A minibinder against an RNase H-like HicB family nuclease

The target is an RNase H-like HicB family nuclease from Actinomycetes, possibly a single domain of it, with the sequence: MQQEVTVPYTVEQDEDGIWNAHAQLRPGVGANGSGDTPDEAVEDLRESLTGLVEAFGVPRQITITVETP

The starting design is a helical minibinder of 89 residues: MFKKYIEIFEKILEILKSLPPSEDIKKIIKLLEKLIILIKKLEGKKDEKEKRKIAREIMKEIKEIIKELVFAGLKELVKYFNELQNELQ

Predicted complex (target, then binder):
Amino acid sequence: MQQEVTVPYTVEQDEDGIWNAHAQLRPGVGANGSGDTPDEAVEDLRESLTGLVEAFGVPRQITITVETP
Amino acid sequence: MFKKYIEIFEKILEILKSLPPSEDIKKIIKLLEKLIILIKKLEGKKDEKEKRKIAREIMKEIKEIIKELVFAGLKELVKYFNELQNELQ
Repeated sequence: MQQEVTVPYTVEQDEDGIWNAHAQLRPGVGANGSGDTPDEAVEDLRESLTGLVEAFGVPRQITITVETP
Repeated sequence: MFKKYIEIFEKILEILKSLPPSEDIKKIIKLLEKLIILIKKLEGKKDEKEKRKIAREIMKEIKEIIKELVFAGLKELVKYFNELQNELQ
């Protein structure tokens, strides 16, 4: 069975010009990705997150609806 | 900091070598042996740029090891590798 997991992430360029993406499933359980472009870093992060979710389990999730400008 | 991870990973390596051999287990052993070498290499470096390069390589090895552990049904070992990954970022 496939399940969708949505995780907030960040992407930043380091001092060597490498793009680093990071996301946490919960405190102390996080994944990283890297690449020559932001998109490459995010795709690498996606692969890492998949492995972590499979190892640690699908996190509890809640969906909210907000009004945005 | 790295001495405790070298100790942990060497113990995991002993456990893996004691299991019935399989292609999956052999692959994890090779990756873990490479990881230990990289950690020792990082410990000996003083140049910050070289340390960052080695740390990135370590993180790539950890990602591969976690993937292989999940595939081989050894999910209980993942936490030890994720711990080091978190320390390096």

All structures and effects on binding described here are computed predictions, and none has been measured at the bench.

The site on the target has an acidic turn at D14, E15 and D16, a strand with accessible backbone around G30 and N32, and a helix running from acidic D44 and E47 to nonpolar G51, L52, A55 and F56. The binder approaches with its third and fourth helices. Its R52, R56 and K63 meet the acids, its I66, V70, K75, V78 and K79 cover the nonpolar stretch, and its N82, N86 and Q89 form hydrogen bonds along and beside the strand. Each candidate is made from the best design so far, the incumbent, and judged against it.

K49Y+R56H is expected to hurt binding. In the incumbent, binder R56 forms salt bridges with target D14 and D16 and rests against I18, while binder K49 only grazes D16. The candidate cannot be placed reliably on the target. Histidine is shorter than arginine and mostly uncharged, so lost charge pairing is a plausible cause, though the tyrosine may contribute.

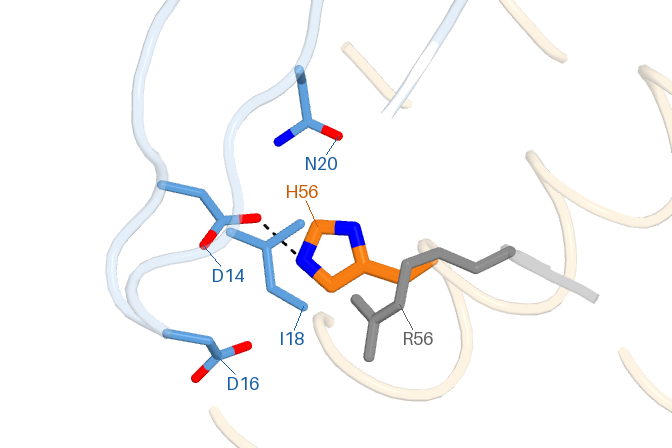
R56H near target D14, D16, I18 and N20, with the old side chain gray, the new one orange and target residues blue. Here and below, any dashes link polar atoms that lie close in one sampled model; a bond that most other predictions lack is treated as absent in the text.

R56K+K63E is also expected to hurt. Binder K63 ordinarily pairs with target D44, hydrogen-bonds to the backbone of N32 and leans on S48. Glutamate would face D44 with a like charge and could not donate that bond. This is an inference, since the candidate's position is uncertain and R56 changes too.

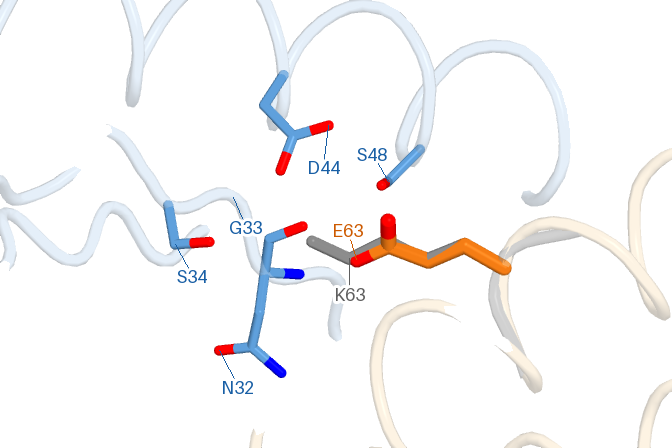
K63E, laid onto the incumbent's pose, near target N32, D44 and S48.

V70I+Q85N is expected to leave binding about the same. Binder V70 touches target A55, whereas the larger isoleucine meets G51 and E54. At binder position 85, asparagine turns a glancing contact with the strand into a hydrogen bond to target N32. The new contacts bring no net advantage, and the starting design stays.

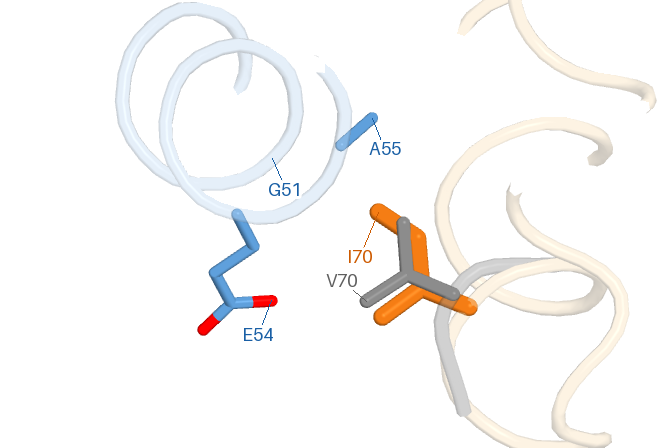
V70I beside target G51, E54 and A55.

With R52I+K75V, binding is expected to suffer. Binder R52 bridges to target E15 and D16, and binder K75 lies against target A55. No dependable complex emerges. Isoleucine cannot form salt bridges and valine has less reach than lysine, so either change could be responsible.

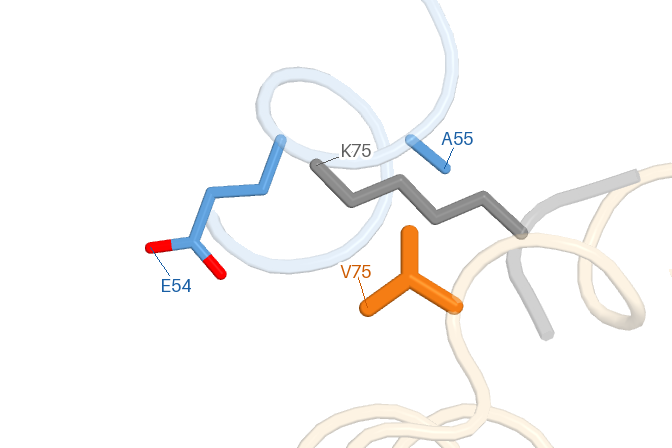
K75V beside target E54 and A55.

The pair R56M+Q89L is expected to hurt. It removes polar groups at separate parts of the interface: the binder arginine that pairs with target D14 and D16, and the glutamine that hydrogen-bonds to target H22 and N32. The new arrangement is unresolved, but neither nonpolar replacement could reproduce those bonds.

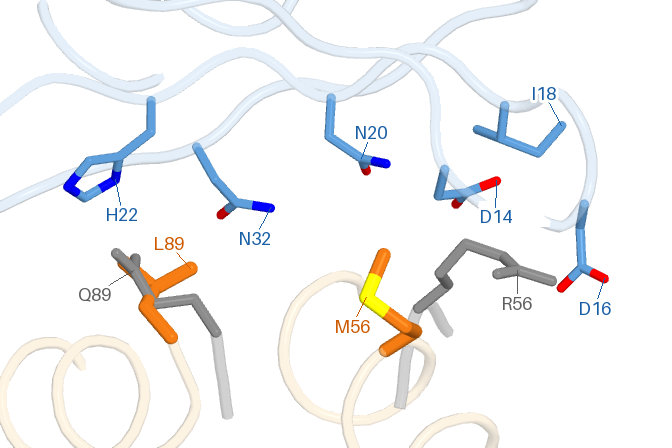
Q89L and R56M with target D14, D16, I18, H22 and N32.

M59L+Q85Y is expected to hurt as well. Binder M59 rests on target N32, and binder Q85 skims the same strand from G30 to N32. A branched leucine or bulky tyrosine may fit poorly here, but without a trustworthy placement the cause remains open.

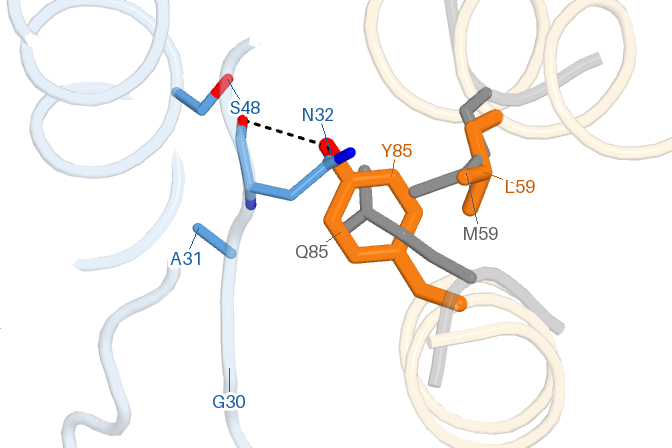
Q85Y and M59L near target G30, A31, N32 and S48.

For K49E+R56Q, the expectation is weaker binding. Glutamine lacks the charge that binder R56 offers target D14 and D16, and glutamate at binder position 49 adds an acid near D16. The geometry is uncertain, but both changes probably make the binder a poorer electrostatic match for the turn.

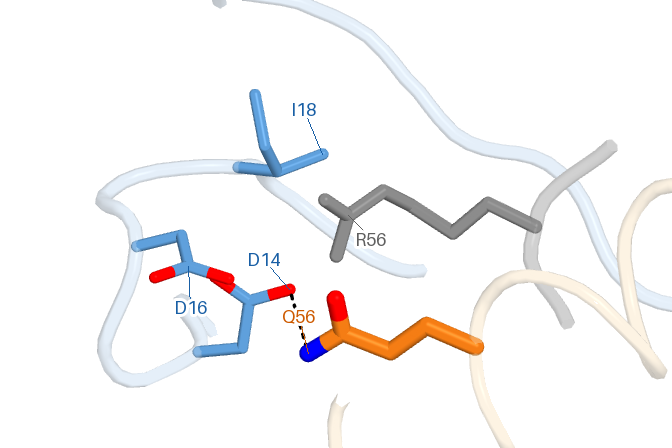
R56Q near target D14, D16 and I18.

K49R+K79I is expected to make little difference. Arginine keeps the positive charge near target D16, and isoleucine could supply the nonpolar contact that binder K79 makes with target F56. That reading is tentative because the candidate has no well-defined position, and neither change is kept.

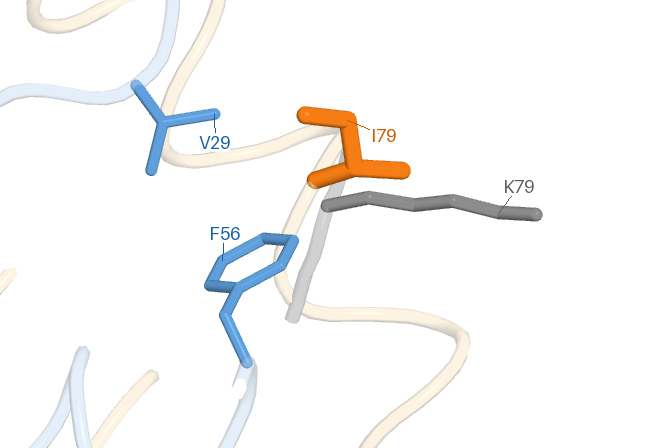
K79I beside target V29 and F56.

The candidate R52Y+K60W is expected to hurt. Tyrosine cannot keep the salt bridges from binder R52 to target E15 and D16, and tryptophan puts a large ring where binder K60 just brushes target S34. With no reliable complex, lost charge and added bulk cannot be told apart.

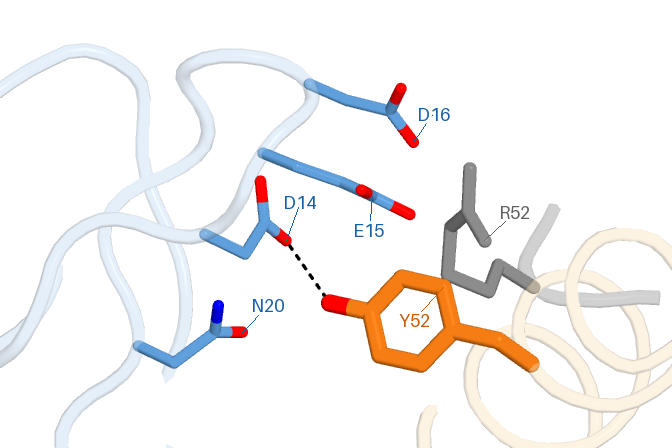
R52Y near target D14, E15, D16 and N20.

K49D+Q85K is expected to hurt binding. Both original binder residues make only faint contact, K49 with target D16 and Q85 with the strand, so lost contacts explain little. The candidate's placement is doubtful, although repulsion between the new aspartate and the acidic turn is one possibility.

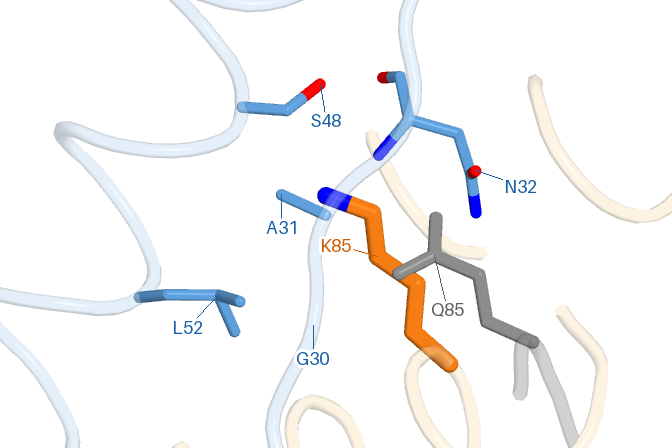
Q85K, laid onto the incumbent's pose, near target G30, A31, N32 and L52.

K45E+Q85L is expected to help, and it becomes the incumbent. Binder position 45 lies in a loop with no lasting target contact before or after, and L85 skims target G30, A31 and N32 much as glutamine does. Elsewhere, binder R56 loses its bridge to target D14, and binder K63 its contact with target S48. The contacts do not explain the gain, and neither change can be credited alone.

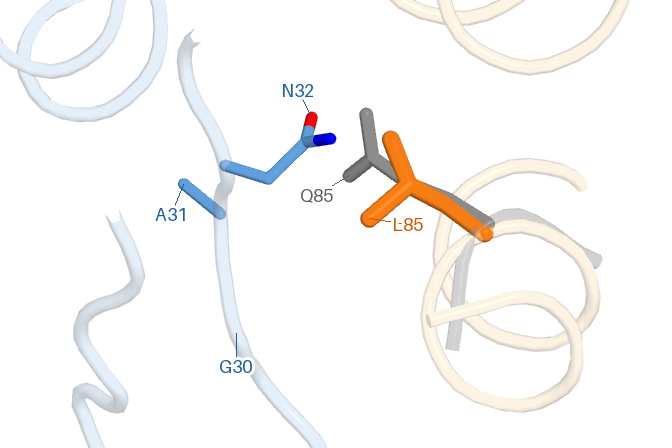
Q85L beside target G30, A31 and N32.

R56K+K79V is expected to hurt badly. In the new incumbent, binder R56 still engages target D16 and I18, and binder K79 lies on target F56. The candidate finds no convincing position. Lysine at 56 has now fared poorly with different partners, suggesting that arginine's reach and broad charged group matter beyond charge alone, though valine may also fall short of F56.

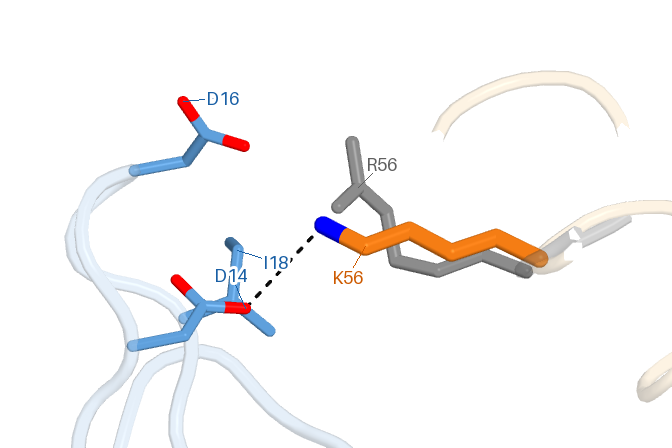
R56K near target D14, D16 and I18.

R52K+N82A is likewise expected to hurt a great deal. Binder N82 hydrogen-bonds to the backbone of target G30 and touches L52, and alanine has no amide for that bond. Lysine may also span target E15 and D16 less well than binder R52. The modelled complex is too uncertain to separate these effects.

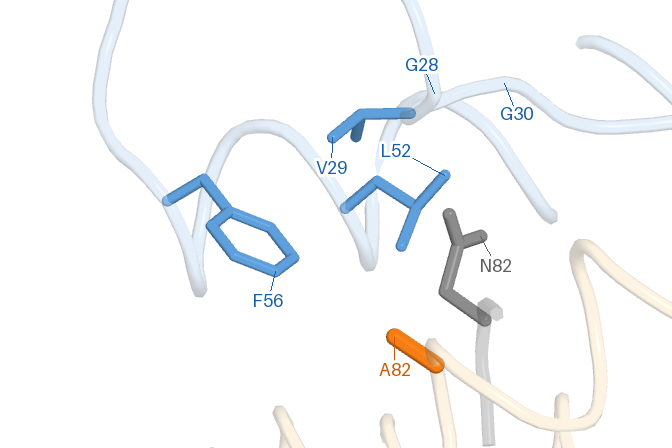
N82A near target G28, V29, G30, L52 and F56.

With V70A+L85V, a large loss of binding is expected. In this incumbent, binder V70 only lightly meets target G51, E54 and A55, and binder L85 is similarly loose against the strand. Shrinking both may remove too much nonpolar surface, but such faint contacts hardly account for the size of the loss, and the new ones cannot be established.

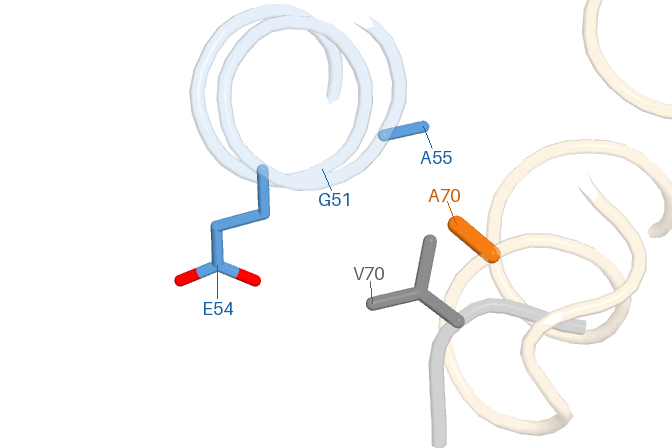
V70A beside target G51, E54 and A55.

A55T+M59F is expected to help, and both changes are carried forward. Binder position 55 has no persistent target contact as either residue. At binder position 59, methionine by now only grazes target N32, whereas phenylalanine sits against it. Binder K49 also settles on target D16, binder R56 regains D14, and binder K63 gains a salt bridge to target E47. The flat, rigid ring may seat the third helix better, although the threonine could share the credit.

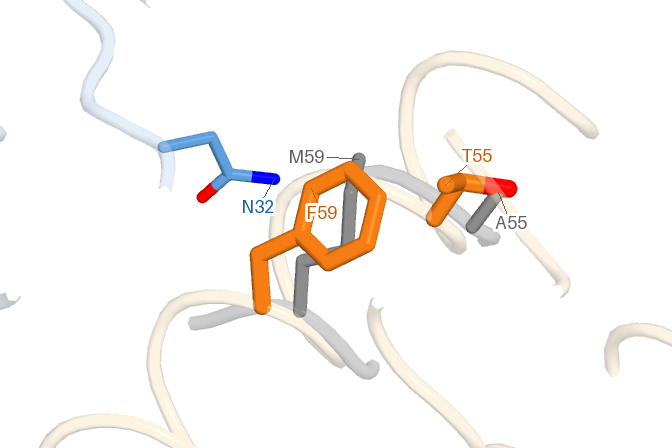
M59F and A55T with target N32.

K49W+N86I is expected to hurt. Tryptophan preserves the contact with target D16. Binder N86, however, hydrogen-bonds to the backbone of target G28 and G30, while isoleucine merely rests against G30. The salt bridges from binder R56 to target D14 and from binder K63 to target E47 also disappear, though K63 gains a bond to the backbone of target N32. Leaving backbone groups without their polar partner is a likely cost.

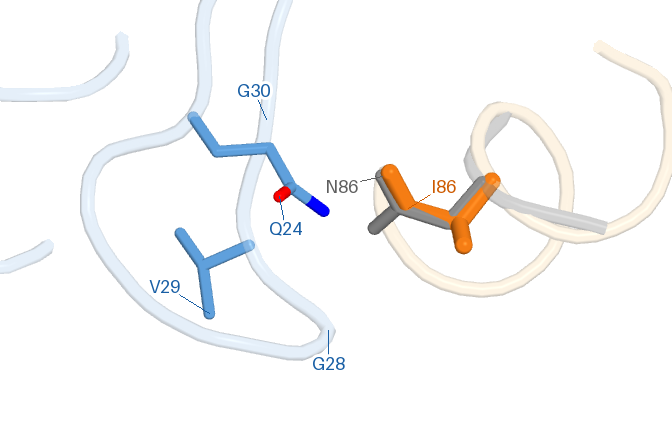
N86I near target Q24, G28, V29 and G30.

K49M+L85V is expected to help, and the candidate replaces the incumbent. Methionine lies against target D16 as lysine does. Valine only brushes target G30 and N32, where leucine makes firmer contact with N32. Meanwhile binder R56 gains contact with target S34, and binder V70 with target E54, perhaps through a small shift in seating. L85V also appears in the heavy loss with V70A, which casts suspicion on the alanine there, although the surrounding sequences differ.

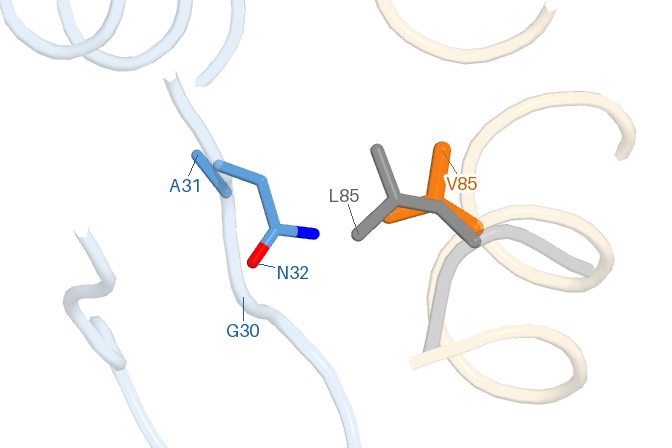
L85V beside target G30, A31 and N32.

R52Q+K75P is expected to hurt severely. Glutamine gives up the salt bridges from binder R52 to target E15 and D16. Proline removes the long side chain lying on target A55 and may disturb the binder's fourth helix. Either could explain the loss, and no credible binding arrangement results.

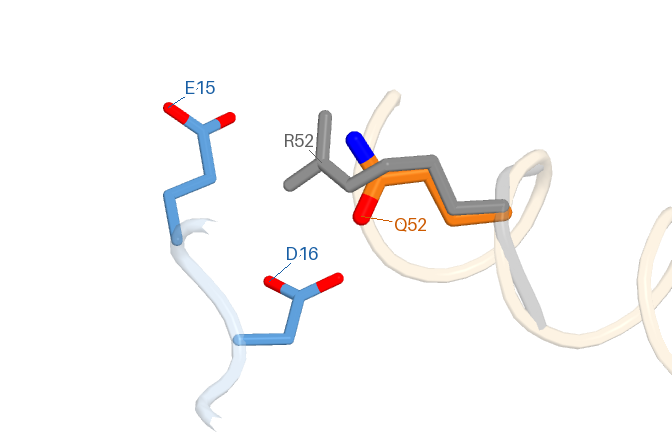
R52Q, laid onto the incumbent's pose, near target E15 and D16.

M49R+V78A is expected to hurt greatly. Binder M49 contacts target D16, and binder V78 covers target A55 and F56. The candidate's position is unresolved. Since arginine at 49 is tolerated in an earlier pairing, lost nonpolar cover at 78 seems the likelier cause, though giving up methionine may also matter.

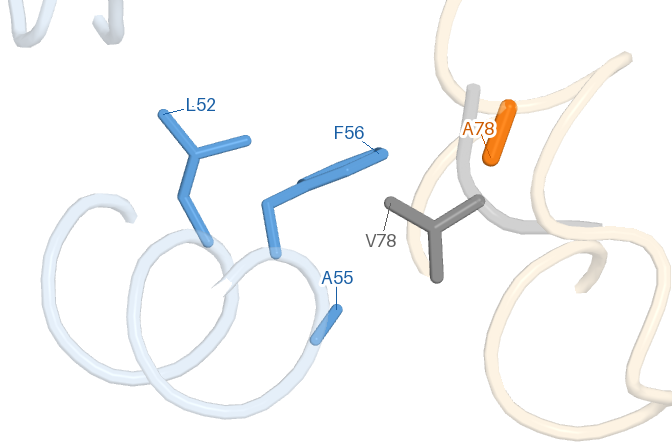
V78A near target L52, A55 and F56.

The best design overall is the one reached through K49M+L85V, which carries K45E+K49M+A55T+M59F+Q85V relative to the start. It is predicted to bind far better than the starting design, and its interface is modelled with confidence. Its sequence is: MFKKYIEIFEKILEILKSLPPSEDIKKIIKLLEKLIILIKKLEGEKDEMEKRKITREIFKEIKEIIKELVFAGLKELVKYFNELVNELQ

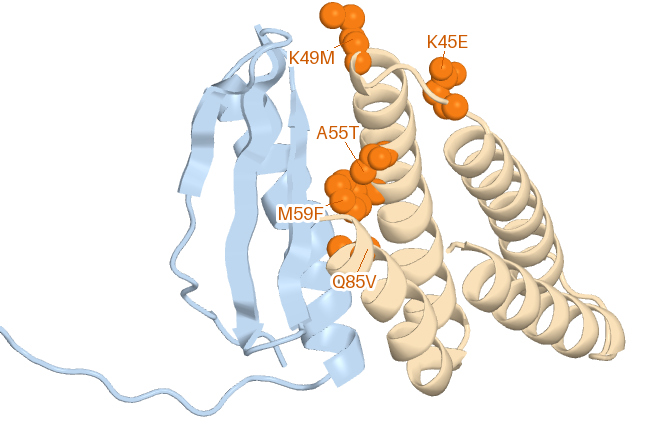
The whole final complex, with the target pale blue, the binder pale orange and side chains that differ from the start as orange spheres.

The predictions favor a binder that matches each part of this site with its own chemistry, although paired changes make every single-position preference an inference. At the acidic turn they favor arginine at binder positions 52 and 56, pairing with target D14, E15 and D16. Every candidate that replaces either fares worse, even with lysine. In the final model, binder K60 and K63 extend the charge pairing to target D44, with K60 also bonding to S34 and K63 reaching E47. Binder E64 lies close to the like charge of target E47, a possible liability that remains untested.

Along the strand, the favored binder has asparagines at 82 and 86 to bond with the backbone of target G28 and G30, glutamine at 89 beside target H22 and N32, and phenylalanine at 59 against N32. Against the nonpolar end of the target helix, it keeps I66, V70 and V78, backed by the long side chains of K75 and K79. Binder positions 49 and 85 are more permissive, with methionine and valine in the best combination found.

The predictions argue against placing new acids opposite the target's acids, removing the amides that meet its backbone, trimming binder V70 or V78 to alanine, and putting valine or proline in place of binder K75.